# Stepwise substitutions in a minibinder against a bacterial four-helix bundle protein

The target was a bacterial four-helix bundle protein.

Target sequence: MQDYHQLDIWNRAMDYAVAVYEFVASLPEQEKYNLASQLRRAVTSAPLNIAEGCGAASNTEFGRFLGYAYRSLKEVVTALELCERLYRSLPPDRMHSLINEGNQISKMTYGLMQKVDPGDHLR

Starting binder sequence: GLTEAEEAAIRKEILKVERKMVEANVEEKRGENLLPKLKRDLKDEEENGGGNAAENIKDIKRQMKQAKKDIVAARKLYAKLEKEEAEEYAKL

Every structure and binding outcome here came from prediction, and nothing was measured.

## 1. Methionine in place of Arg19

With methionine in place of the binder's Arg19, predicted affinity went down. The arginine, on the binder's first helix, had formed a salt bridge with target Asp15 and rested against target Val18. The variant could not be placed with confidence, so its contacts were uncertain, but a neutral side chain could not have kept that charge pair. The starting design remained the running best.

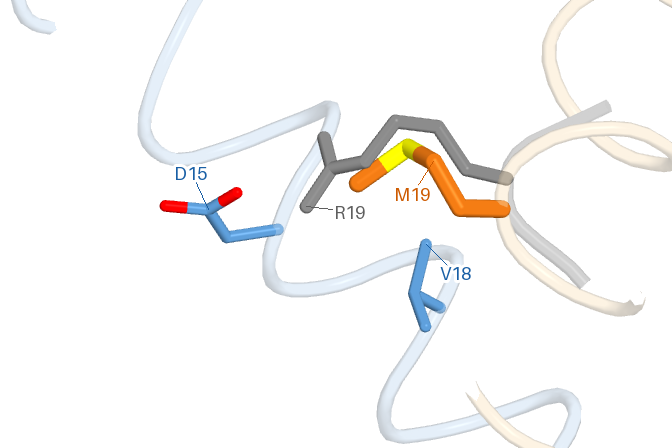
Methionine (new, orange) in place of Arg19 (old, gray), with target Asp15 and Val18 in blue. In every panel, a dashed line is a polar contact in that particular model; a bond that most other predictions lack is treated as absent in the text.

## 2. Tyrosine in place of Glu18

The variant with tyrosine in place of Glu18 showed greatly improved predicted binding. This first-helix glutamate had lain against target Glu22, putting negative charges together. Tyrosine packed against both Tyr21 and Glu22 of the target, probably relieving repulsion while adding aromatic contact. Binder Leu15 also reached target Glu22, while binder Tyr89 lost its packing against target Ala25. The substitution was carried forward.

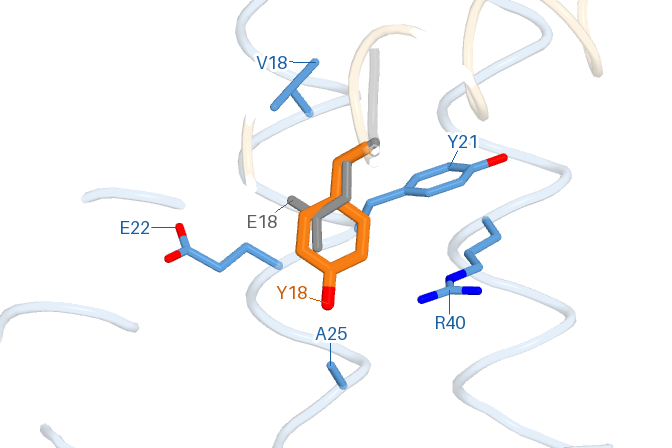
Tyrosine in place of Glu18, with target Val18, Tyr21, Glu22, Ala25 and Arg40.

## 3. Phenylalanine in place of Tyr18

Relative to the running best, phenylalanine in place of Tyr18 was predicted to strongly disfavor complex formation. Both rings lay against target Tyr21 and Glu22, and binder Tyr89 even regained target Ala25, so the contacts did not explain the drop. Phenylalanine lacks only tyrosine's hydroxyl, which suggested that this group mattered and that an uncharged ring alone was insufficient. Tyrosine stayed.

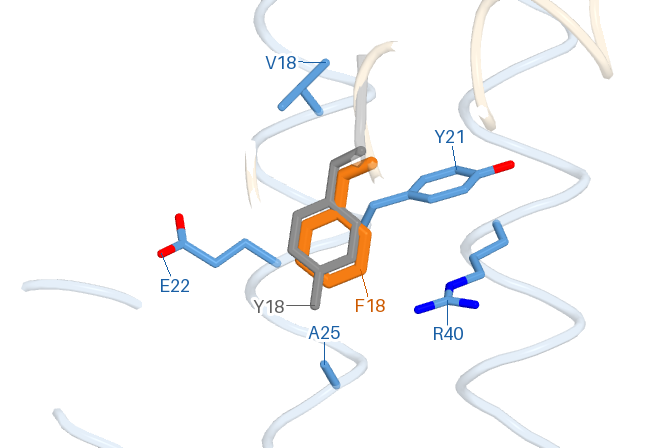
Phenylalanine in place of Tyr18, with target Val18, Tyr21, Glu22, Ala25 and Arg40.

## 4. Methionine in place of Val26

Predicted affinity rose with methionine in place of Val26. From the first helix, valine had touched target Thr44 and Leu48. The longer, flexible methionine kept those neighbors and extended to Met14 and Pro47 in the same largely nonpolar target patch. The extra reach may have helped, as may the removal of valine's branch next to the backbone, which is awkward in a helix. Methionine joined the running best.

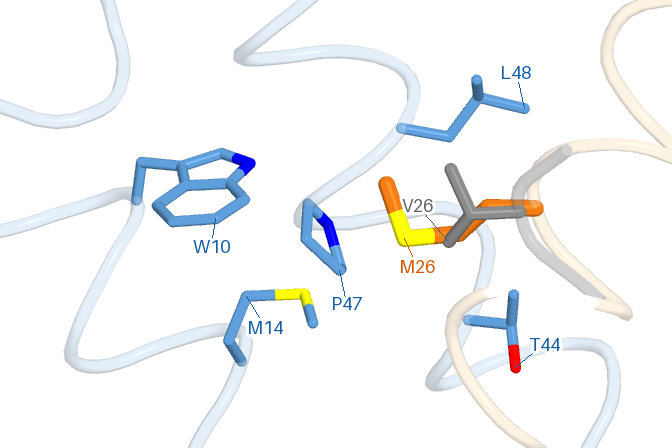
Methionine in place of Val26, with target Trp10, Met14, Thr44, Pro47 and Leu48.

## 5. Arginine in place of Glu46

The variant with arginine in place of Glu46 showed essentially unchanged predicted binding. Neither side chain at this first-helix site made lasting contact with the target, which probably explained why reversing the charge mattered so little. Binder Lys29 no longer lay close to the like charge of target Arg41, without evident benefit. Glu46 was retained.

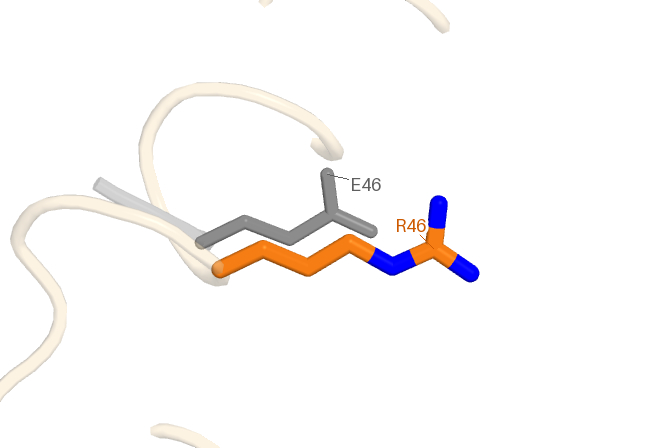
Arginine in place of Glu46, with no target residue near enough to draw.

## 6. Arginine in place of Lys37

Arginine in place of Lys37 seemed to leave modelled complex formation unaffected. The first-helix lysine had no consistent target partner, and arginine only grazed target Glu52. Their charges were complementary, but no salt bridge appeared, and the substitution was set aside.

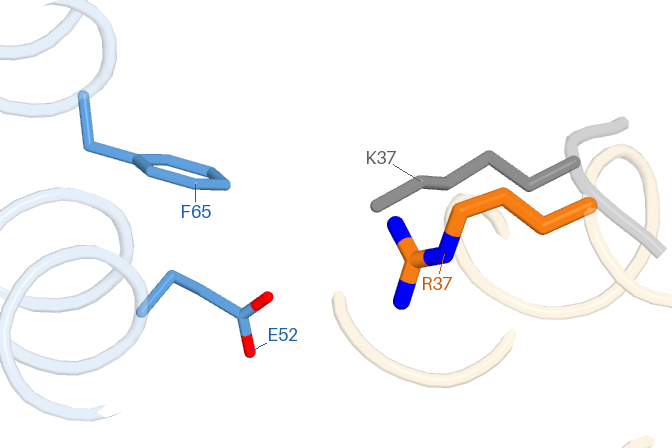
Arginine in place of Lys37, with target Glu52 and Phe65.

## 7. Glutamine in place of Lys29

Computed affinity went up with glutamine in place of Lys29. The lysine, on the first helix, had leaned on target Thr44 and Leu48 while holding its positive charge near target Arg41. Glutamine instead packed against target Arg41 and Ser45 and hydrogen-bonded to that arginine's backbone. Exchanging charge repulsion for a neutral hydrogen bond was the likely benefit, and the substitution was kept.

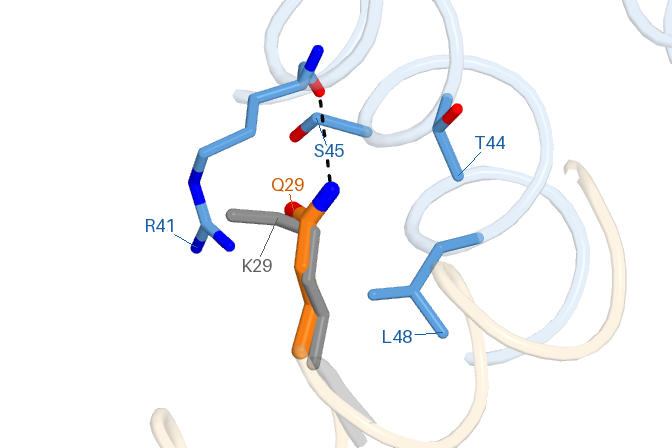
Glutamine in place of Lys29, with target Arg41, Thr44, Ser45 and Leu48.

## 8. Leucine in place of Tyr89

The variant carrying leucine in place of Tyr89 showed about the same predicted binding. By then this second-helix tyrosine only brushed target Ala25, and leucine found no regular partner. Losing so marginal a contact apparently cost little. The running best kept Tyr89.

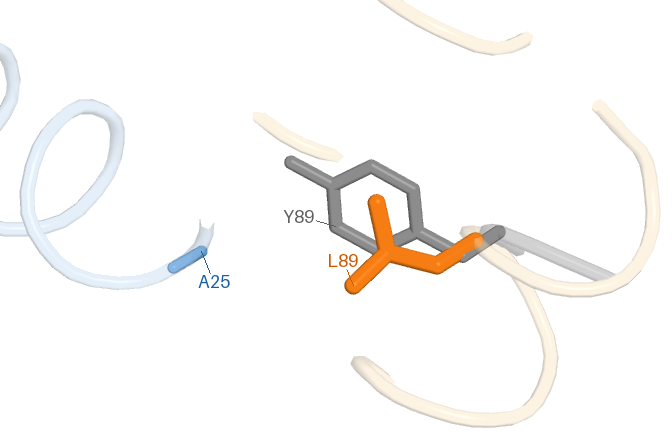
Leucine in place of Tyr89, with target Ala25.

## 9. Methionine in place of Leu15

Relative to the running best, methionine in place of Leu15 made little difference to predicted complex formation. Both nonpolar side chains reached from the first helix to target Val18 and Glu22, so they seemed interchangeable. Binder Val22 picked up contact with target Val18 to no clear advantage, and leucine stayed.

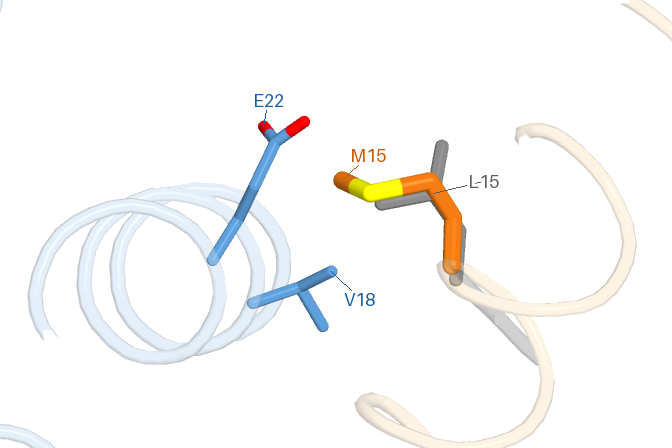
Methionine in place of Leu15, with target Val18 and Glu22.

## 10. Arginine in place of Gln29

Predicted affinity fell with arginine in place of Gln29. Arginine preserved the packing and backbone hydrogen bond to target Arg41, hydrogen-bonded to target Ser45 and touched target Leu48. However, it returned a positive charge to Arg41's vicinity, and binder Glu32 lost its salt bridge to that residue. These electrostatic costs probably outweighed the added contacts. Glutamine was retained.

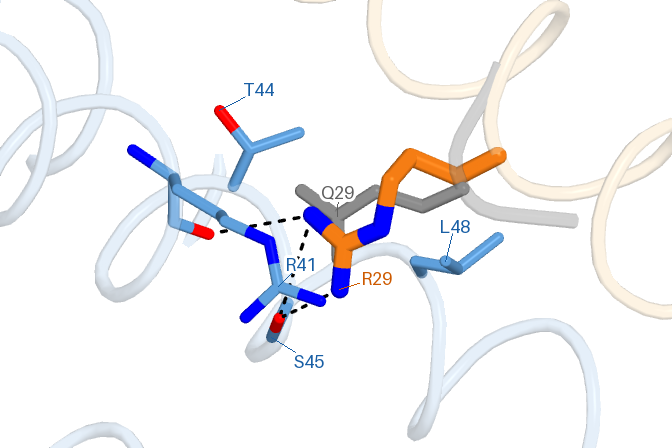
Arginine in place of Gln29, with target Arg41, Thr44, Ser45 and Leu48.

## 11. Phenylalanine in place of Met26

The variant with phenylalanine in place of Met26 showed reduced predicted binding. On the target, the ring kept Pro47 and Leu48 and reached Ala51, but gave up Met14 and Thr44. Although binder Val22 gained target Val18, binder Arg19 lost target Met14, and the salt bridge from binder Arg30 to target Glu52 disappeared. The rigid ring seemed to unsettle its neighbors and was not adopted.

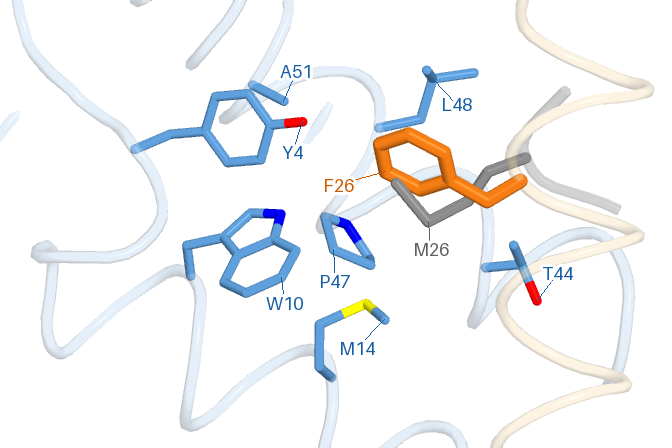
Phenylalanine in place of Met26, with target residues including Met14, Thr44, Pro47, Leu48 and Ala51.

## 12. Lysine in place of Val72

Lysine in place of Val72 appeared neither to favor nor to disfavor the modelled complex. This second-helix position made no sustained target contact with either residue, so the new charge presumably had little to act on. Valine remained.

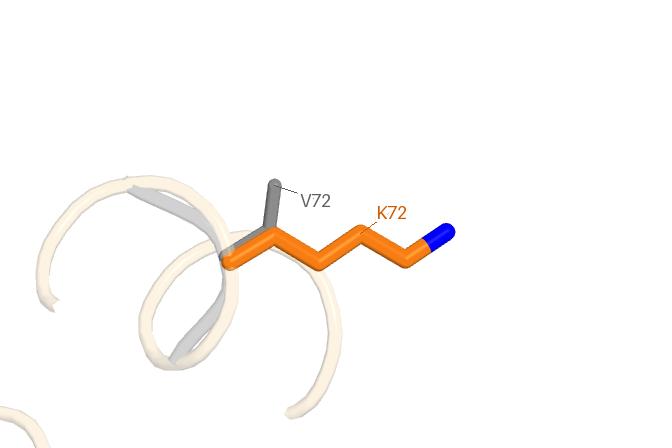
Lysine in place of Val72, with no target residue close enough to show.

## 13. Isoleucine in place of Arg19

With isoleucine in place of Arg19, computed affinity declined. Arginine had lain along target Met14 and Val18 while pairing with target Asp15. Isoleucine merely skimmed Val18, and binder Met26 lost contact with target Pro47. Together with the earlier methionine result, this suggested that nonpolar surface could not replace the salt bridge. Arginine was kept.

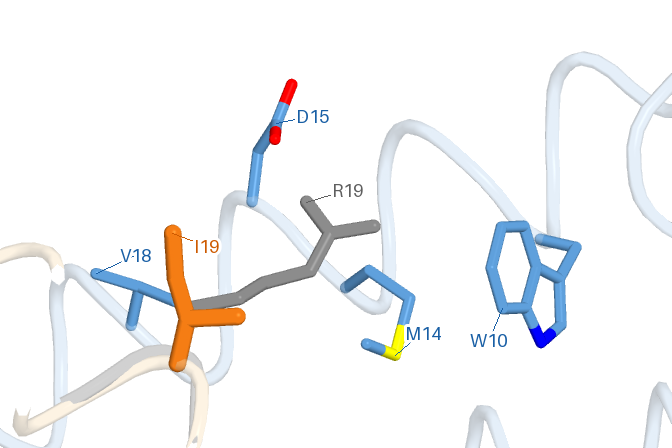
Isoleucine in place of Arg19, with target Trp10, Met14, Asp15 and Val18.

## 14. Threonine in place of Glu32

The variant with threonine in place of Glu32 showed little change in predicted binding. The first-helix glutamate's salt bridge to target Arg41 vanished and threonine made no lasting contact, while binder Tyr89 settled against target Ala25. Either the bridge contributed little, as is common for exposed charge pairs, or the new packing offset its loss. Glu32 stayed.

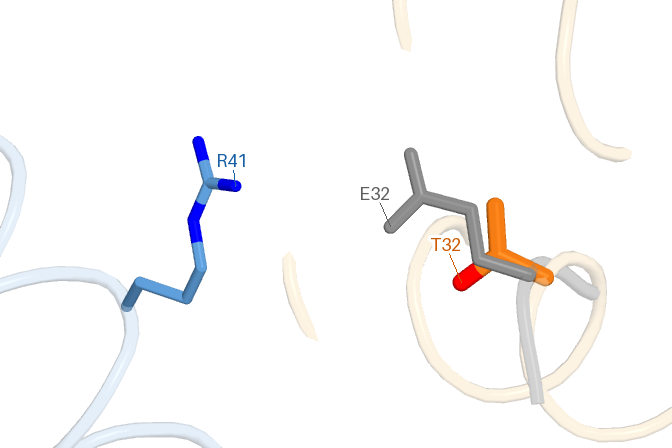
Threonine in place of Glu32, with target Arg41.

## 15. Isoleucine in place of Val17

Relative to the running best, isoleucine in place of Val17 seemed to leave predicted complex formation unaffected. Although next to binder Tyr18, neither residue engaged the target consistently, probably because successive side chains on a helix point in different directions. The substitution was not carried forward.

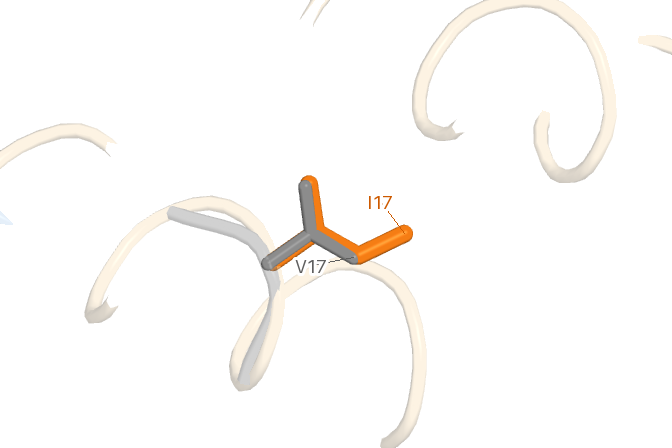
Isoleucine in place of Val17, with no target residue within drawing range.

## 16. Tryptophan in place of Gln29

Predicted affinity dropped with tryptophan in place of Gln29. The ring lay against target Arg41 and Thr44 but lacked glutamine's backbone hydrogen bond and its contact with target Ser45. Binder Val22 gained target Val18, yet binder Asn25 left target Thr44 and binder Glu85 lost its salt bridge to target Arg40. Being uncharged was apparently not enough for so bulky a residue, and glutamine remained.

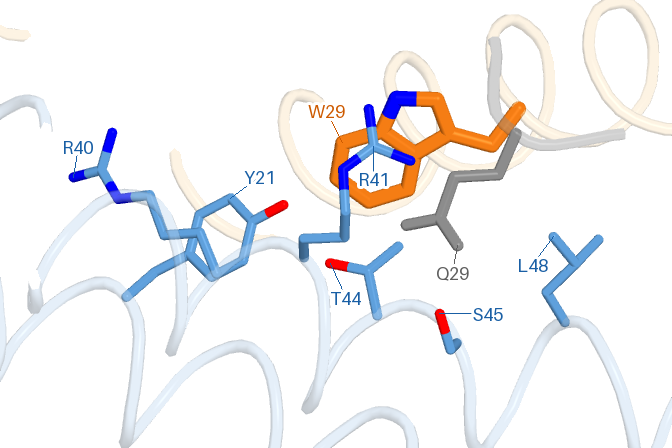
Tryptophan in place of Gln29, with target Tyr21, Arg40, Arg41, Thr44, Ser45 and Leu48.

## 17. Histidine in place of Val22

The variant with histidine in place of Val22 showed sharply reduced predicted binding. This first-helix valine had nestled among target Met14, Ala17 and Tyr21. With histidine, the binder docked differently, and the new side chain met target Arg41 instead. The original nonpolar site probably could not accommodate a larger, more polar ring. Valine was retained.

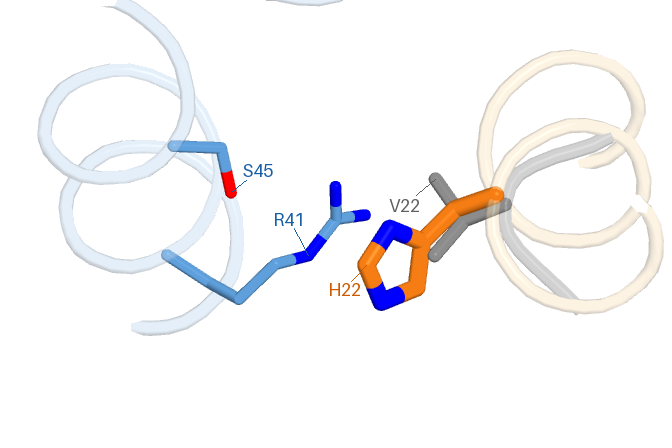
Histidine in place of Val22, with the old binder laid onto the new pose and target Arg41 and Ser45 shown.

## 18. Alanine in place of Asn25

Alanine in place of Asn25 was predicted to leave complex formation much as it was. The first-helix asparagine had hydrogen-bonded to target Tyr21 and touched target Thr44. Alanine kept only the contact with Thr44, which binder Gln29 now also reached. The hydrogen bond seemed dispensable or readily compensated, but the running best kept Asn25.

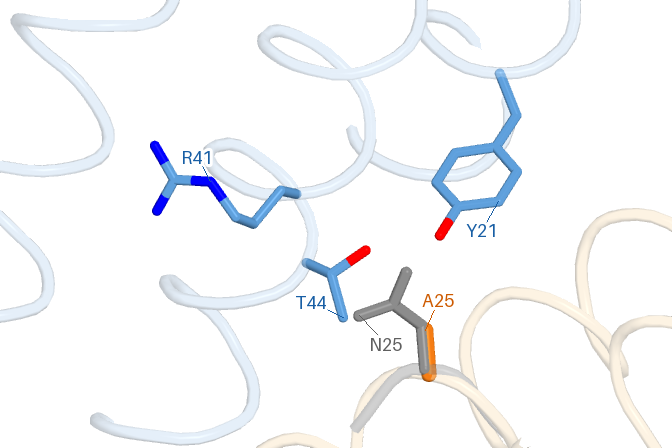
Alanine in place of Asn25, with target Tyr21, Arg41 and Thr44.

## 19. Glycine in place of Met26

Predicted affinity stayed about the same with glycine in place of Met26. Methionine's packing against target Met14, Thr44, Pro47 and Leu48 shrank to faint contact with Thr44 and Leu48. Meanwhile, binder Gln29 gained packing against target Leu48, and binder Arg30 against target Glu52. These neighbors may have compensated, but the result cautioned against crediting methionine's earlier gain to packing alone. Methionine stayed.

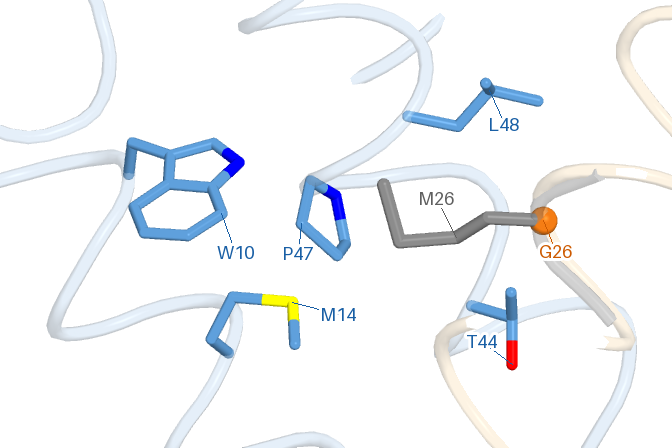
Glycine in place of Met26, with target Trp10, Met14, Thr44, Pro47 and Leu48.

## The final design and what the target favored

The overall best design carried tyrosine in place of Glu18, methionine in place of Val26 and glutamine in place of Lys29. Its predicted binding was far better than the starting design's, and its interface was modelled with confidence.

Final binder sequence: GLTEAEEAAIRKEILKVYRKMVEANMEEQRGENLLPKLKRDLKDEEENGGGNAAENIKDIKRQMKQAKKDIVAARKLYAKLEKEEAEEYAKL

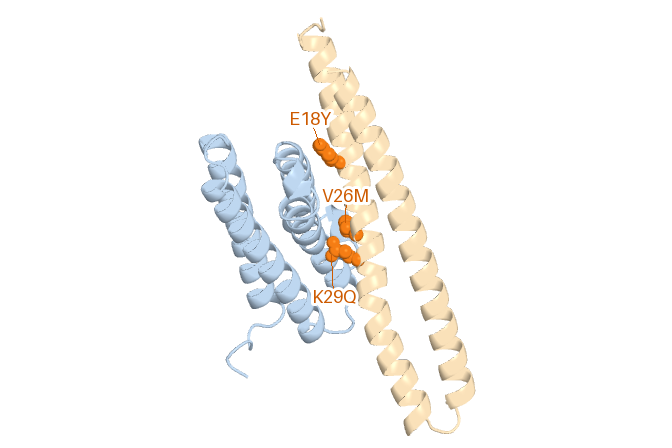
The final complex, with the target pale blue, the binder pale orange and the side chains that differ from the start as orange spheres.

The predictions favored an interface carried by the binder's first helix, especially positions 18, 19, 22 and 29. They preferred tyrosine, hydroxyl included, at 18 against target Tyr21 and Glu22, and arginine at 19 to pair with target Asp15. Position 22 did best with a small nonpolar valine among target Met14, Ala17 and Tyr21, and position 29 with a neutral glutamine that hydrogen-bonded to the backbone of target Arg41. At binder position 26, methionine outperformed valine and phenylalanine, although glycine did about as well as methionine. On the second helix, binder Tyr78 and Glu85 met target Tyr21 and Arg40, respectively, but their importance went untested.

The predictions argued against placing like charges beside target Glu22 or Arg41. On the binder, they also disfavored phenylalanine at 18, nonpolar replacements at 19, and the bulky rings tried at 22, 26 and 29. Substitutions with little or no target contact left predicted binding essentially unchanged.